Side-chain recognition between a nanobody and a Brumimicrobium oceani protein

The target was the secretion system C-terminal sorting domain-containing protein of Brumimicrobium oceani.

Target sequence, possibly a single domain of the protein: MNEDLQIKLIPNPNSGNFIFEINQANPKGSLYVYGVDGKLYYEQFVNQTQTRLDISLRNDLYLAVYKTHTEMQTTKLIIN

Starting nanobody, numbered sequentially along the chain: EVQLVESGGGLVQAGGSLRLSCVASGITISRAMHAWYRQPPGNERDWVATILEDDIVYADSVKGRFTVSRDNAKNTLYLQMNSLEPEDTATYYCWDFIYQIWGQGTLVTVSS

Co-folded model of the target and the binder:
Amino acid sequence: MNEDLQIKLIPNPNSGNFIFEINQANPKGSLYVYGVDGKLYYEQFVNQTQTRLDISLRNDLYLAVYKTHTEMQTTKLIIN
Amino acid sequence: EVQLVESGGGLVQAGGSLRLSCVASGITISRAMHAWYRQPPGNERDWVATILEDDIVYADSVKGRFTVSRDNAKNTLYLQMNSLEPEDTATYYCWDFIYQIWGQGTLVTVSS
Repeated sequence: MNEDLQIKLIPNPNSGNFIFEINQANPKGSLYVYGVDGKLYYEQFVNQTQTRLDISLRNDLYLAVYKTHTEMQTTKLIIN
Repeated sequence: EVQLVESGGGLVQAGGSLRLSCVASGITISRAMHAWYRQPPGNERDWVATILEDDIVYADSVKGRFTVSRDNAKNTLYLQMNSLEPEDTATYYCWDFIYQIWGQGTLVTVSS
């Protein structure tokens, strides 16, 4: 049942201002934002089910990665 | 065990074509987030292209000449390289964003 972890970016696409949502109680992990070039552009510890973010990045496609000790989930982040 | 194995490199004349393969084991490539990189002799590793689900993004230096595709049945990512130039000479690497692993690389040499 580890596949029940779900993450959402609300809204997506967005301007860099969005809510990162985790569907599990008491999350303890880190959010990473990678460019398509593999470069890390943003990193933050996350311990809330909803975290408001305001990331200053150019309009592009990014990969958002949420990692814990035991789980990982990814989603596209579209900034336009 | 998670592995990526590149193949298909070799010697080719300028203007020629090659297709590289990246075979994955221990992971499923159909939903994975992968990139091709290359390292020219004596230089740093450069990004070439990324496939993210159905979105494919290319470095400017290869747009229109290189194409990424995926064969889910063979768990394989491809890089089709056309109109090759001597500056495309490099060791080409496949990279997995999720497991953060590289393959061993495959050498491409483009002669004039």

All structures and outcomes described here were computed, and none has been confirmed by experiment.

The first candidate changed Asp55 to Met in the nanobody's CDR2 loop. The aspartate had rested against the target's Leu61 and formed a salt bridge with its Lys76. Predicted binding went down relative to the starting design, which remained the baseline. The candidate could not be placed reliably on the target. Asp55 had supplied the only salt bridge to Lys76, so in this setting the charge may have been hard to spare.

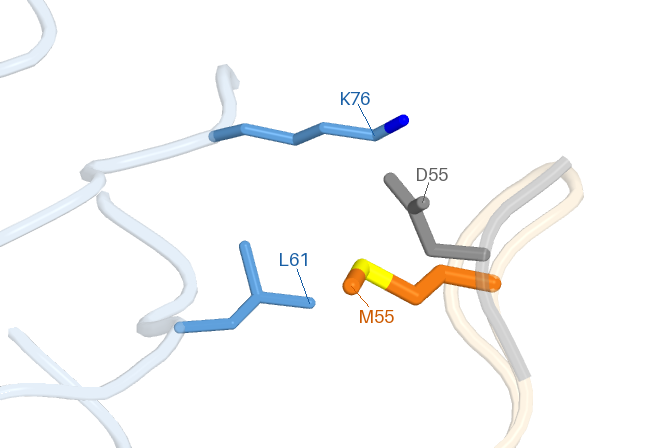
Asp55 to Met beside the target's Leu61 and Lys76, with the old side chain gray, the new one orange and target residues blue. Only one of the repeated predictions is pictured each time, with dashes for its possible hydrogen bonds; the text follows the consensus of the predictions, so the two can differ.

Another CDR2 candidate changed Thr50 to Val. The threonine had lain against the target's Val36 and hydrogen-bonded to its backbone. The model marked this candidate as probably looser than the baseline, and it was dropped. No dependable bound structure emerged. Valine has nearly the shape of threonine but lacks its hydroxyl, which suggested that the hydrogen bond mattered.

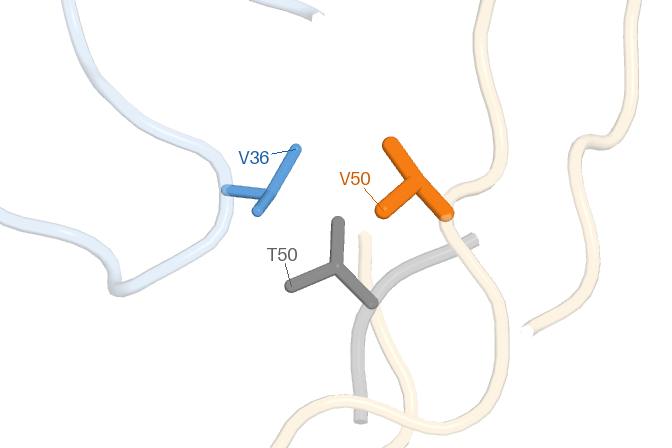
Thr50 to Val beside the target's Val36.

In CDR3, Tyr99 was changed to His at a position with no consistent contact with the target. The change was predicted to leave affinity about as it was, and the baseline stood. Histidine made no lasting contact either, so the target probably had little means of telling the rings apart.

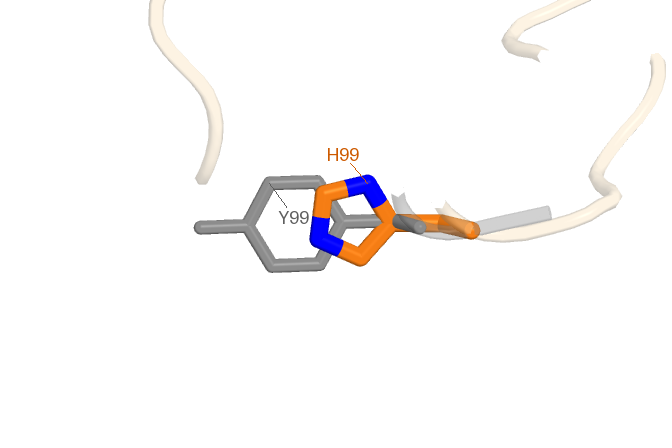
Tyr99 to His, with no target residue close enough to be drawn.

The next candidate combined Leu52 to Pro in CDR2 with Gln100 to Met in CDR3. The leucine had touched the target's Leu61 and Lys76, and the glutamine had hydrogen-bonded to its Tyr34. The direction of predicted binding was downward, and neither change was kept. The binding arrangement became uncertain. Proline constrains the backbone and methionine cannot reproduce an amide's hydrogen bonding, so either could have been responsible.

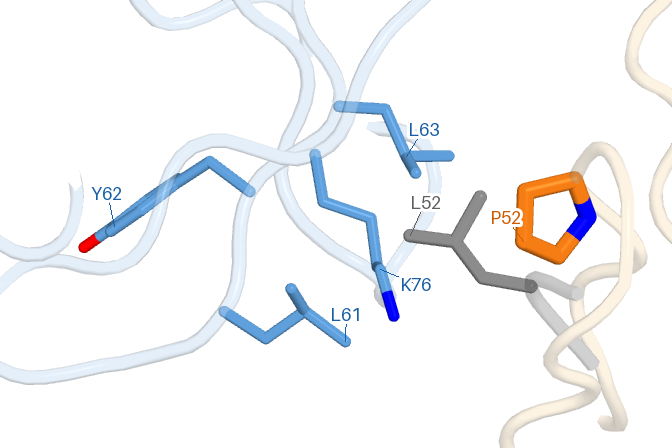
Leu52 to Pro beside the target's Leu61, Tyr62, Leu63 and Lys76.

Ala32 to Gly in CDR1 was then paired with Phe97 to Asn in CDR3. The alanine had no stable contact, while the phenylalanine lay against the target's Gly38 and Leu63. This candidate was predicted to be tighter and became the baseline. Gly32 grazed the target's Leu63 and Thr74, and Asn97 met its Tyr34 and Leu63. The nanobody's Met33 gained the target's Gly35 and Val36, and its Trp95 reached Gly38, although its Trp47 lost packing against Val36 and Asp37. Smaller residues may have let the surfaces settle together differently, but this comparison could not apportion the credit.

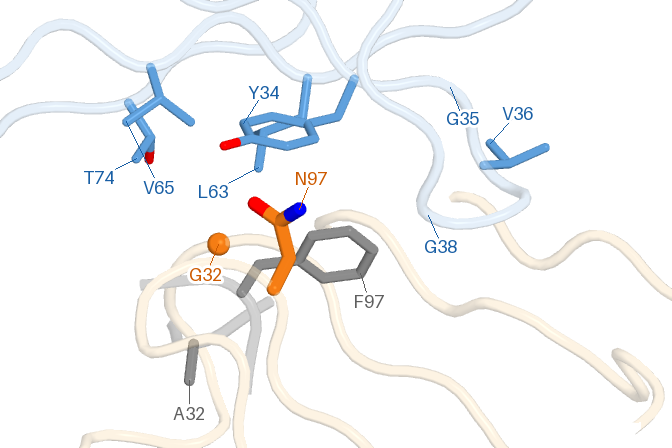
Phe97 to Asn and Ala32 to Gly, with the target's Tyr34, Gly35, Val36, Gly38, Leu63, Val65 and Thr74.

Leu52 was next changed to Ile. In the new baseline, the leucine touched the target's Leu61, Leu63 and Lys76. The change improved predicted affinity and was carried forward. Isoleucine kept those neighbours and added the target's Tyr62, while the nanobody's Met33 lost touch with Val36. Since the two side chains are isomers, the gain probably came from shape, with branching nearer the backbone suiting this stretch of target strand.

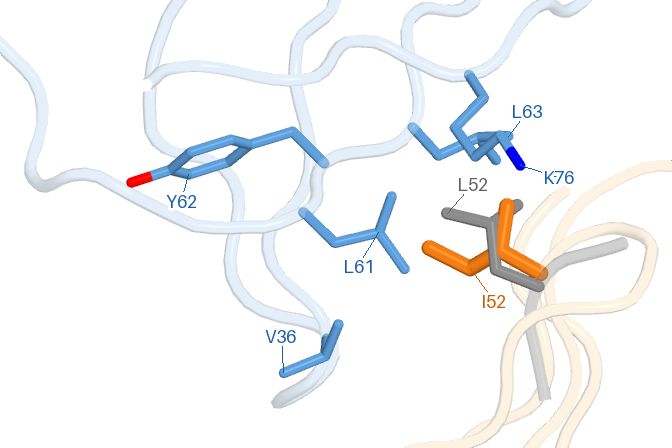
Leu52 to Ile beside the target's Val36, Leu61, Tyr62, Leu63 and Lys76.

The adjoining Glu53, which lay along the target's Lys76 and formed a salt bridge with it, was changed to Ala. Modelled binding declined, and glutamate was retained. Alanine only brushed the lysine. It presumably lacked both the charge to pair with the amino group and the length to cover the hydrocarbon stem.

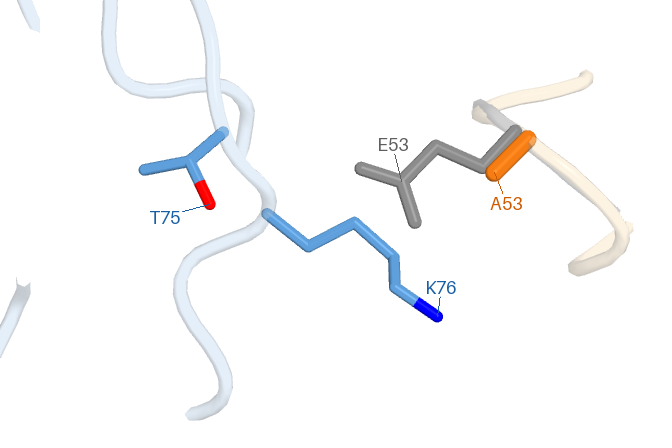
Glu53 to Ala beside the target's Thr75 and Lys76.

In CDR1, Gly32 was changed to Trp. The glycine had been in only faint contact with the target's Leu63 and Thr74. The prediction pointed to a looser complex, and the baseline held. Tryptophan did reach the target's Met72 and Thr74, and the nanobody's Ile98 gained Val65, but its Met33 shifted from the target's Gly35 to Val36. The bulky ring may have won its contacts by disturbing the fit around it.

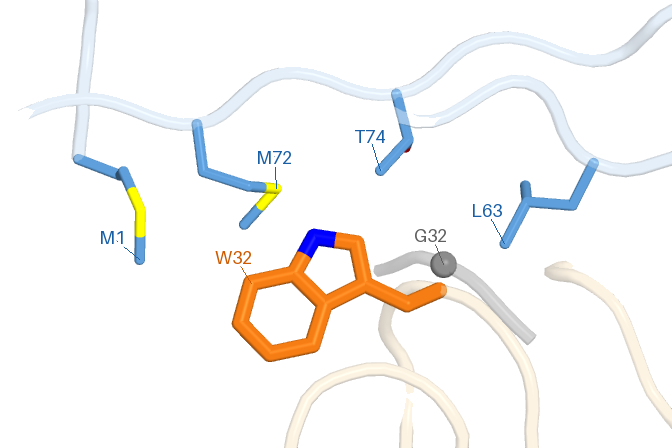
Gly32 to Trp beside the target's Met1, Leu63, Met72 and Thr74.

Another candidate changed Ile52 to Met, replacing the CDR2 side chain that lay against the target's Leu61, Tyr62, Leu63 and Lys76. The change was predicted to weaken affinity and was set aside. Methionine touched the same residues, so the contacts alone did not explain the loss. Its flexible, unbranched chain may have filled the space less snugly.

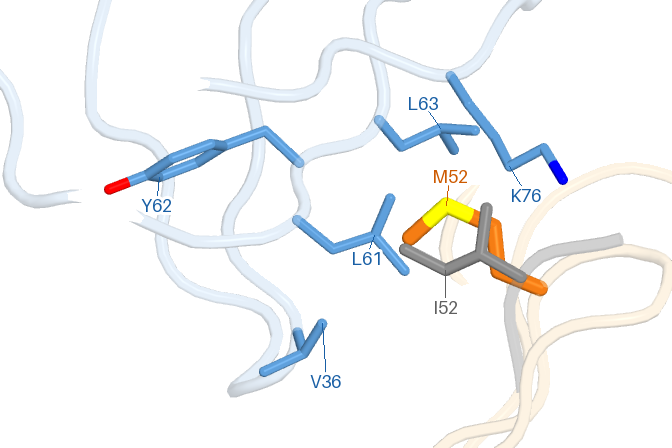
Ile52 to Met beside the target's Val36, Leu61, Tyr62, Leu63 and Lys76.

Arg31, a CDR1 residue with no regular partner on the target, was changed to Phe. Predicted binding moved upward, making this the baseline. The ring lay against the target's Met1, Met72, Gln73 and Thr74. The nanobody's Ile98 also gained the target's Val65, while its Asp55 lost Leu61. A flat, nonpolar side chain probably covered this uncharged patch more readily than a strongly hydrated arginine could.

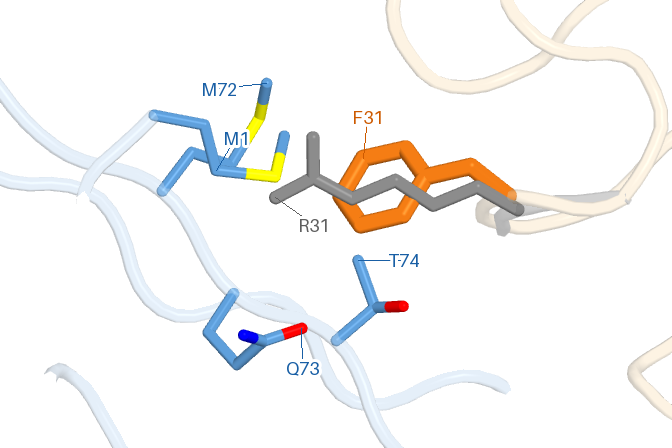
Arg31 to Phe beside the target's Met1, Met72, Gln73 and Thr74.

In CDR2, Asp54 was changed to Glu. The aspartate had made no persistent contact with the target. In the model this candidate was essentially indistinguishable from the baseline, and it was not adopted. The longer acid did form a salt bridge with the target's Lys76. With the nanobody's Glu53 and Asp55 already beside that lysine, another charged partner may have added little.

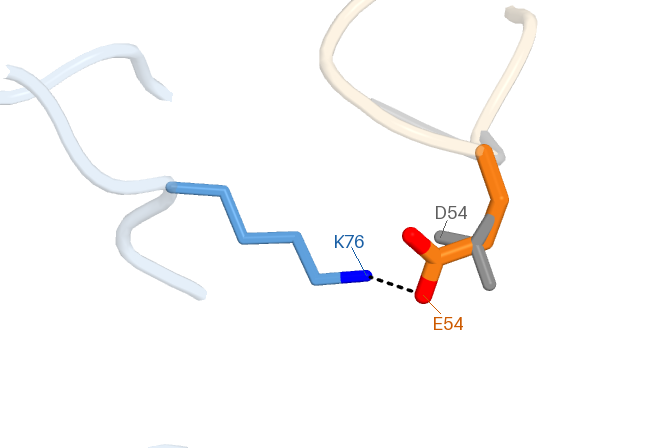
Asp54 to Glu beside the target's Lys76.

Further along CDR2, Val57 was changed to Leu. The valine had lightly touched the target's Val36 and Leu61. The change weakened predicted affinity greatly and was discarded. Leucine's contact was equally light. The nanobody's Met33 gained the target's Val36 and its Asp55 regained Leu61, but its framework residue Trp47 lost a hydrogen bond to the Val36 backbone. The larger side chain may have nudged that part of the interface out of alignment.

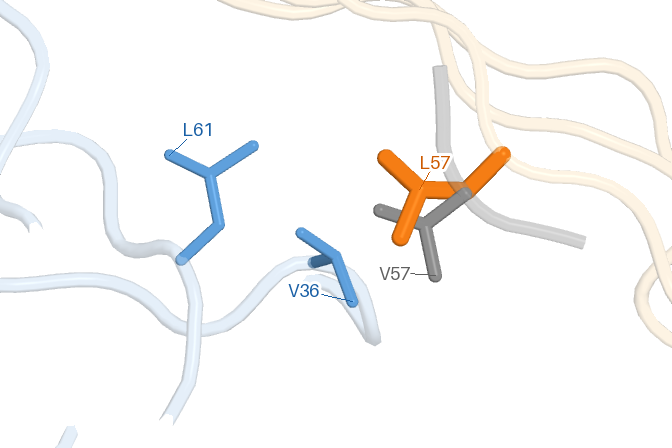
Val57 to Leu beside the target's Val36 and Leu61.

Asn97 to Phe restored the original CDR3 residue, replacing an asparagine that now rested against the target's Tyr34. Computed binding fell steeply, and asparagine stayed. Phenylalanine touched the target's Tyr34 and Leu63, and the nanobody's Val57 gained Leu61, but its Ile98 lost Val65. The ring probably crowded a site better suited to a small side chain. This reversal showed that Asn97 mattered in its own right, at least in this baseline, while leaving the contribution of Gly32 unresolved.

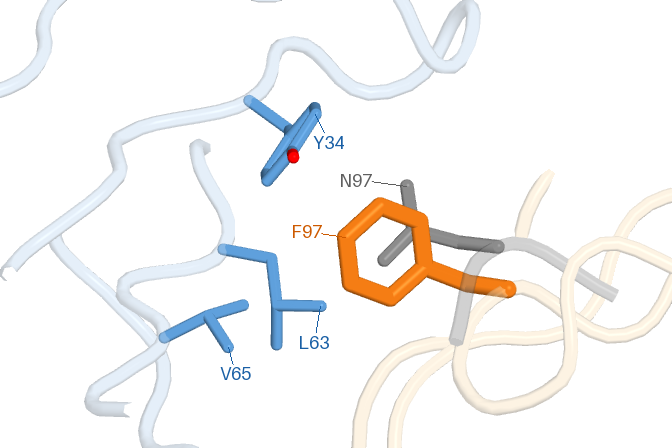
Asn97 to Phe beside the target's Tyr34, Leu63 and Val65.

Ile52 was then changed to Phe, at the CDR2 site bounded by the target's Leu61, Tyr62, Leu63 and Lys76. The candidate was predicted to be far looser than the baseline and was not kept. The ring retained the target's Leu63 and Lys76 and reached Thr75, but left Leu61 and Tyr62. Despite some new packing elsewhere, the nanobody's Glu53 lost a hydrogen bond to the Lys76 backbone, its Phe31 lost Thr74 and its Met33 lost Gly35. Such scattered losses suggested that the ring was too large to sit without displacing its neighbours.

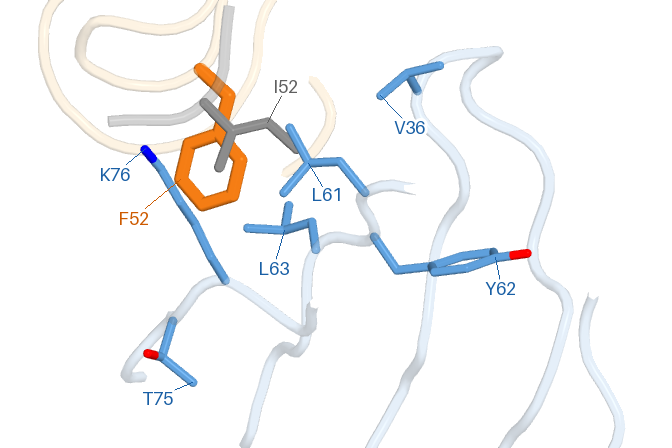
Ile52 to Phe beside the target's Val36, Leu61, Tyr62, Leu63, Thr75 and Lys76.

A further candidate joined Ile52 to Tyr with Gln100 to Met. The isoleucine occupied the same CDR2 site, while the CDR3 glutamine now only skimmed the target's Tyr34. Together the changes sharply weakened predicted affinity, and both were dropped. The model found no convincing placement on the target. Crowding by tyrosine would agree with the phenylalanine result, although Met100 was never tested alone and may have contributed.

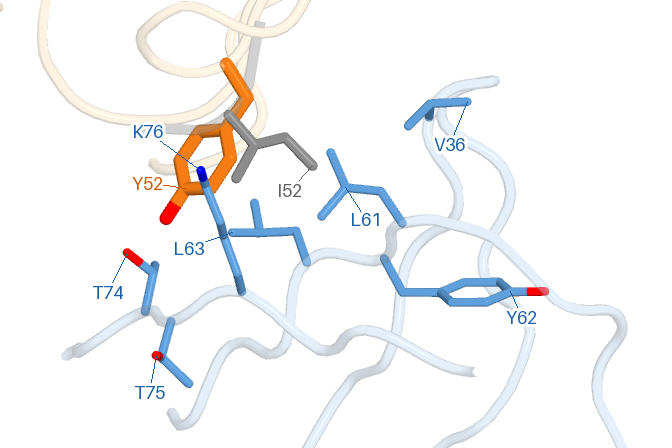
Ile52 to Tyr beside the target's Val36, Leu61, Tyr62, Leu63, Thr74, Thr75 and Lys76.

Val57, still in slight contact with the target's Val36 and Leu61, was changed to Met. The predicted trend in binding was downward, and valine remained. Methionine pressed more fully against both residues, and the nanobody's Asp55 regained Leu61, so the contacts offered no clear explanation. The position seemed to prefer a compact side chain, with flexible methionine perhaps easier to accommodate than leucine.

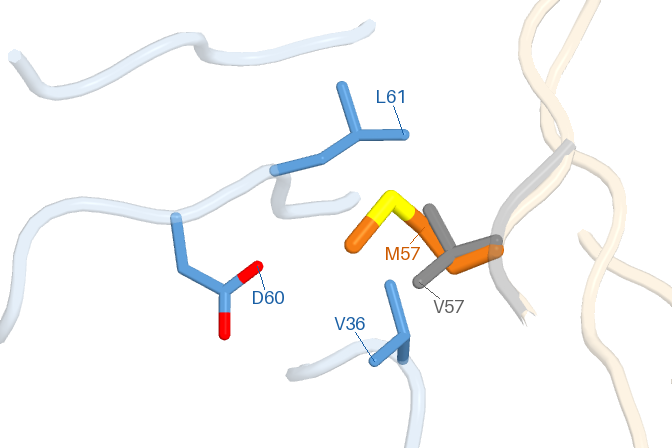
Val57 to Met beside the target's Val36, Asp60 and Leu61.

Asp55 to Met was tried again, now in the baseline containing Phe31, Gly32, Ile52 and Asn97. Here the CDR2 aspartate touched only the target's Lys76, with which it formed a salt bridge. The candidate was modelled as tighter and became the baseline. Methionine lay across the target's Leu61, Lys76 and Ile78, and the nanobody's Val57 closed against Leu61. The neighbouring Asp54 paired with Lys76 in this design, which may have freed position 55 for nonpolar packing. The opposite outcome in the starting design suggested that this exchange depended on support from the surrounding interface.

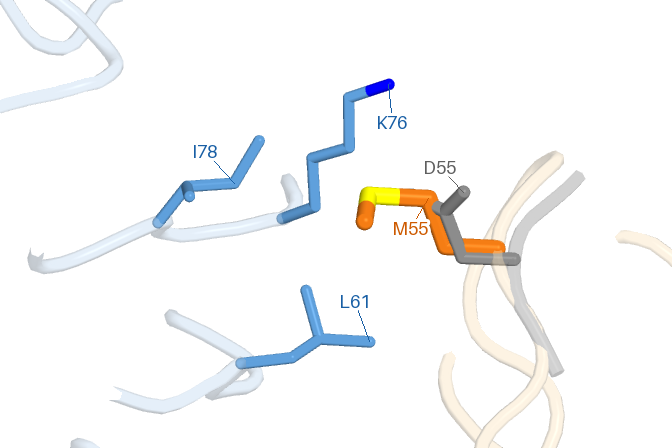
Asp55 to Met beside the target's Leu61, Lys76 and Ile78.

In CDR3, Ile98 was changed to Leu. The isoleucine had rested on the target's Val65 and Met72. The change left predicted affinity roughly where it was and was not adopted. Leucine kept both contacts and added the target's Thr74, suggesting that this patch accepted either branched shape.

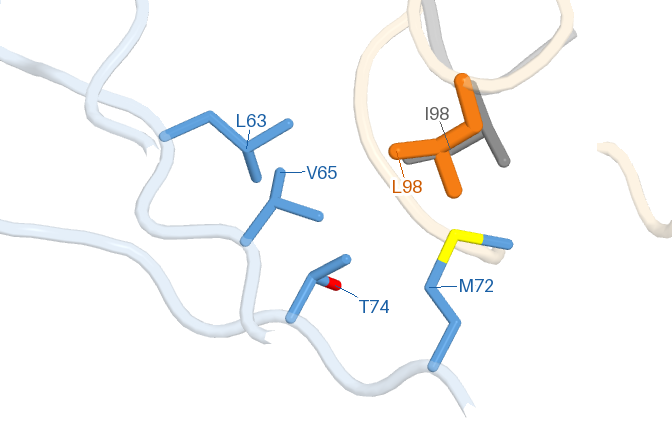
Ile98 to Leu beside the target's Leu63, Val65, Met72 and Thr74.

The best design overall carried Arg31 to Phe, Ala32 to Gly, Leu52 to Ile, Asp55 to Met and Phe97 to Asn. It was predicted to bind far better than the starting nanobody, and its interface was modelled with confidence.

Final sequence: EVQLVESGGGLVQAGGSLRLSCVASGITISFGMHAWYRQPPGNERDWVATIIEDMIVYADSVKGRFTVSRDNAKNTLYLQMNSLEPEDTATYYCWDNIYQIWGQGTLVTVSS

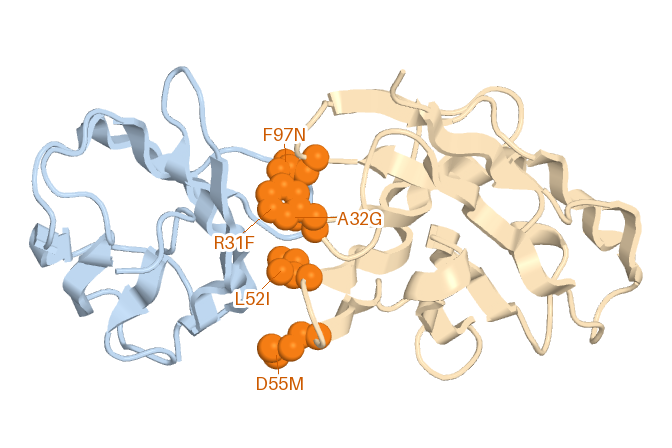
The whole final complex, with the target pale blue, the nanobody pale orange and side chains that differ from the start shown as orange spheres.

The predictions favored a binder that covered the target's strands with closely fitted nonpolar side chains. The nanobody's Ile52 lay against the target's Leu61, Tyr62, Leu63 and Lys76, and its Met55 extended that cover to Ile78 once the other changes were in place. The target's Gln73 and Thr74 suited an aromatic ring at nanobody position 31, while its Val65 and Met72 accepted isoleucine or leucine at position 98. The nanobody's Met33 bridged the target's Gly35 and Leu63.

The predictions also favored keeping particular polar partners. The target's loop offered backbone hydrogen bonds, at Val36 to the nanobody's Trp47 and Thr50, and at Asp37 to its Tyr37. The target's Lys76 was best served by glutamate at nanobody position 53, with an acid at position 54 supplying the final salt bridge. Beside the target's Tyr34, a small asparagine at nanobody position 97 was strongly preferred to phenylalanine.

The changes to avoid, according to the predictions, were removing the nanobody's Thr50 hydroxyl, shortening its Glu53 to alanine, placing methionine or an aromatic ring at position 52, and adding bulk at positions 32, 57 or 97. New contacts alone were a poor guide, and the favored side chains were those that appeared to fill the available space while preserving the fit of their neighbours.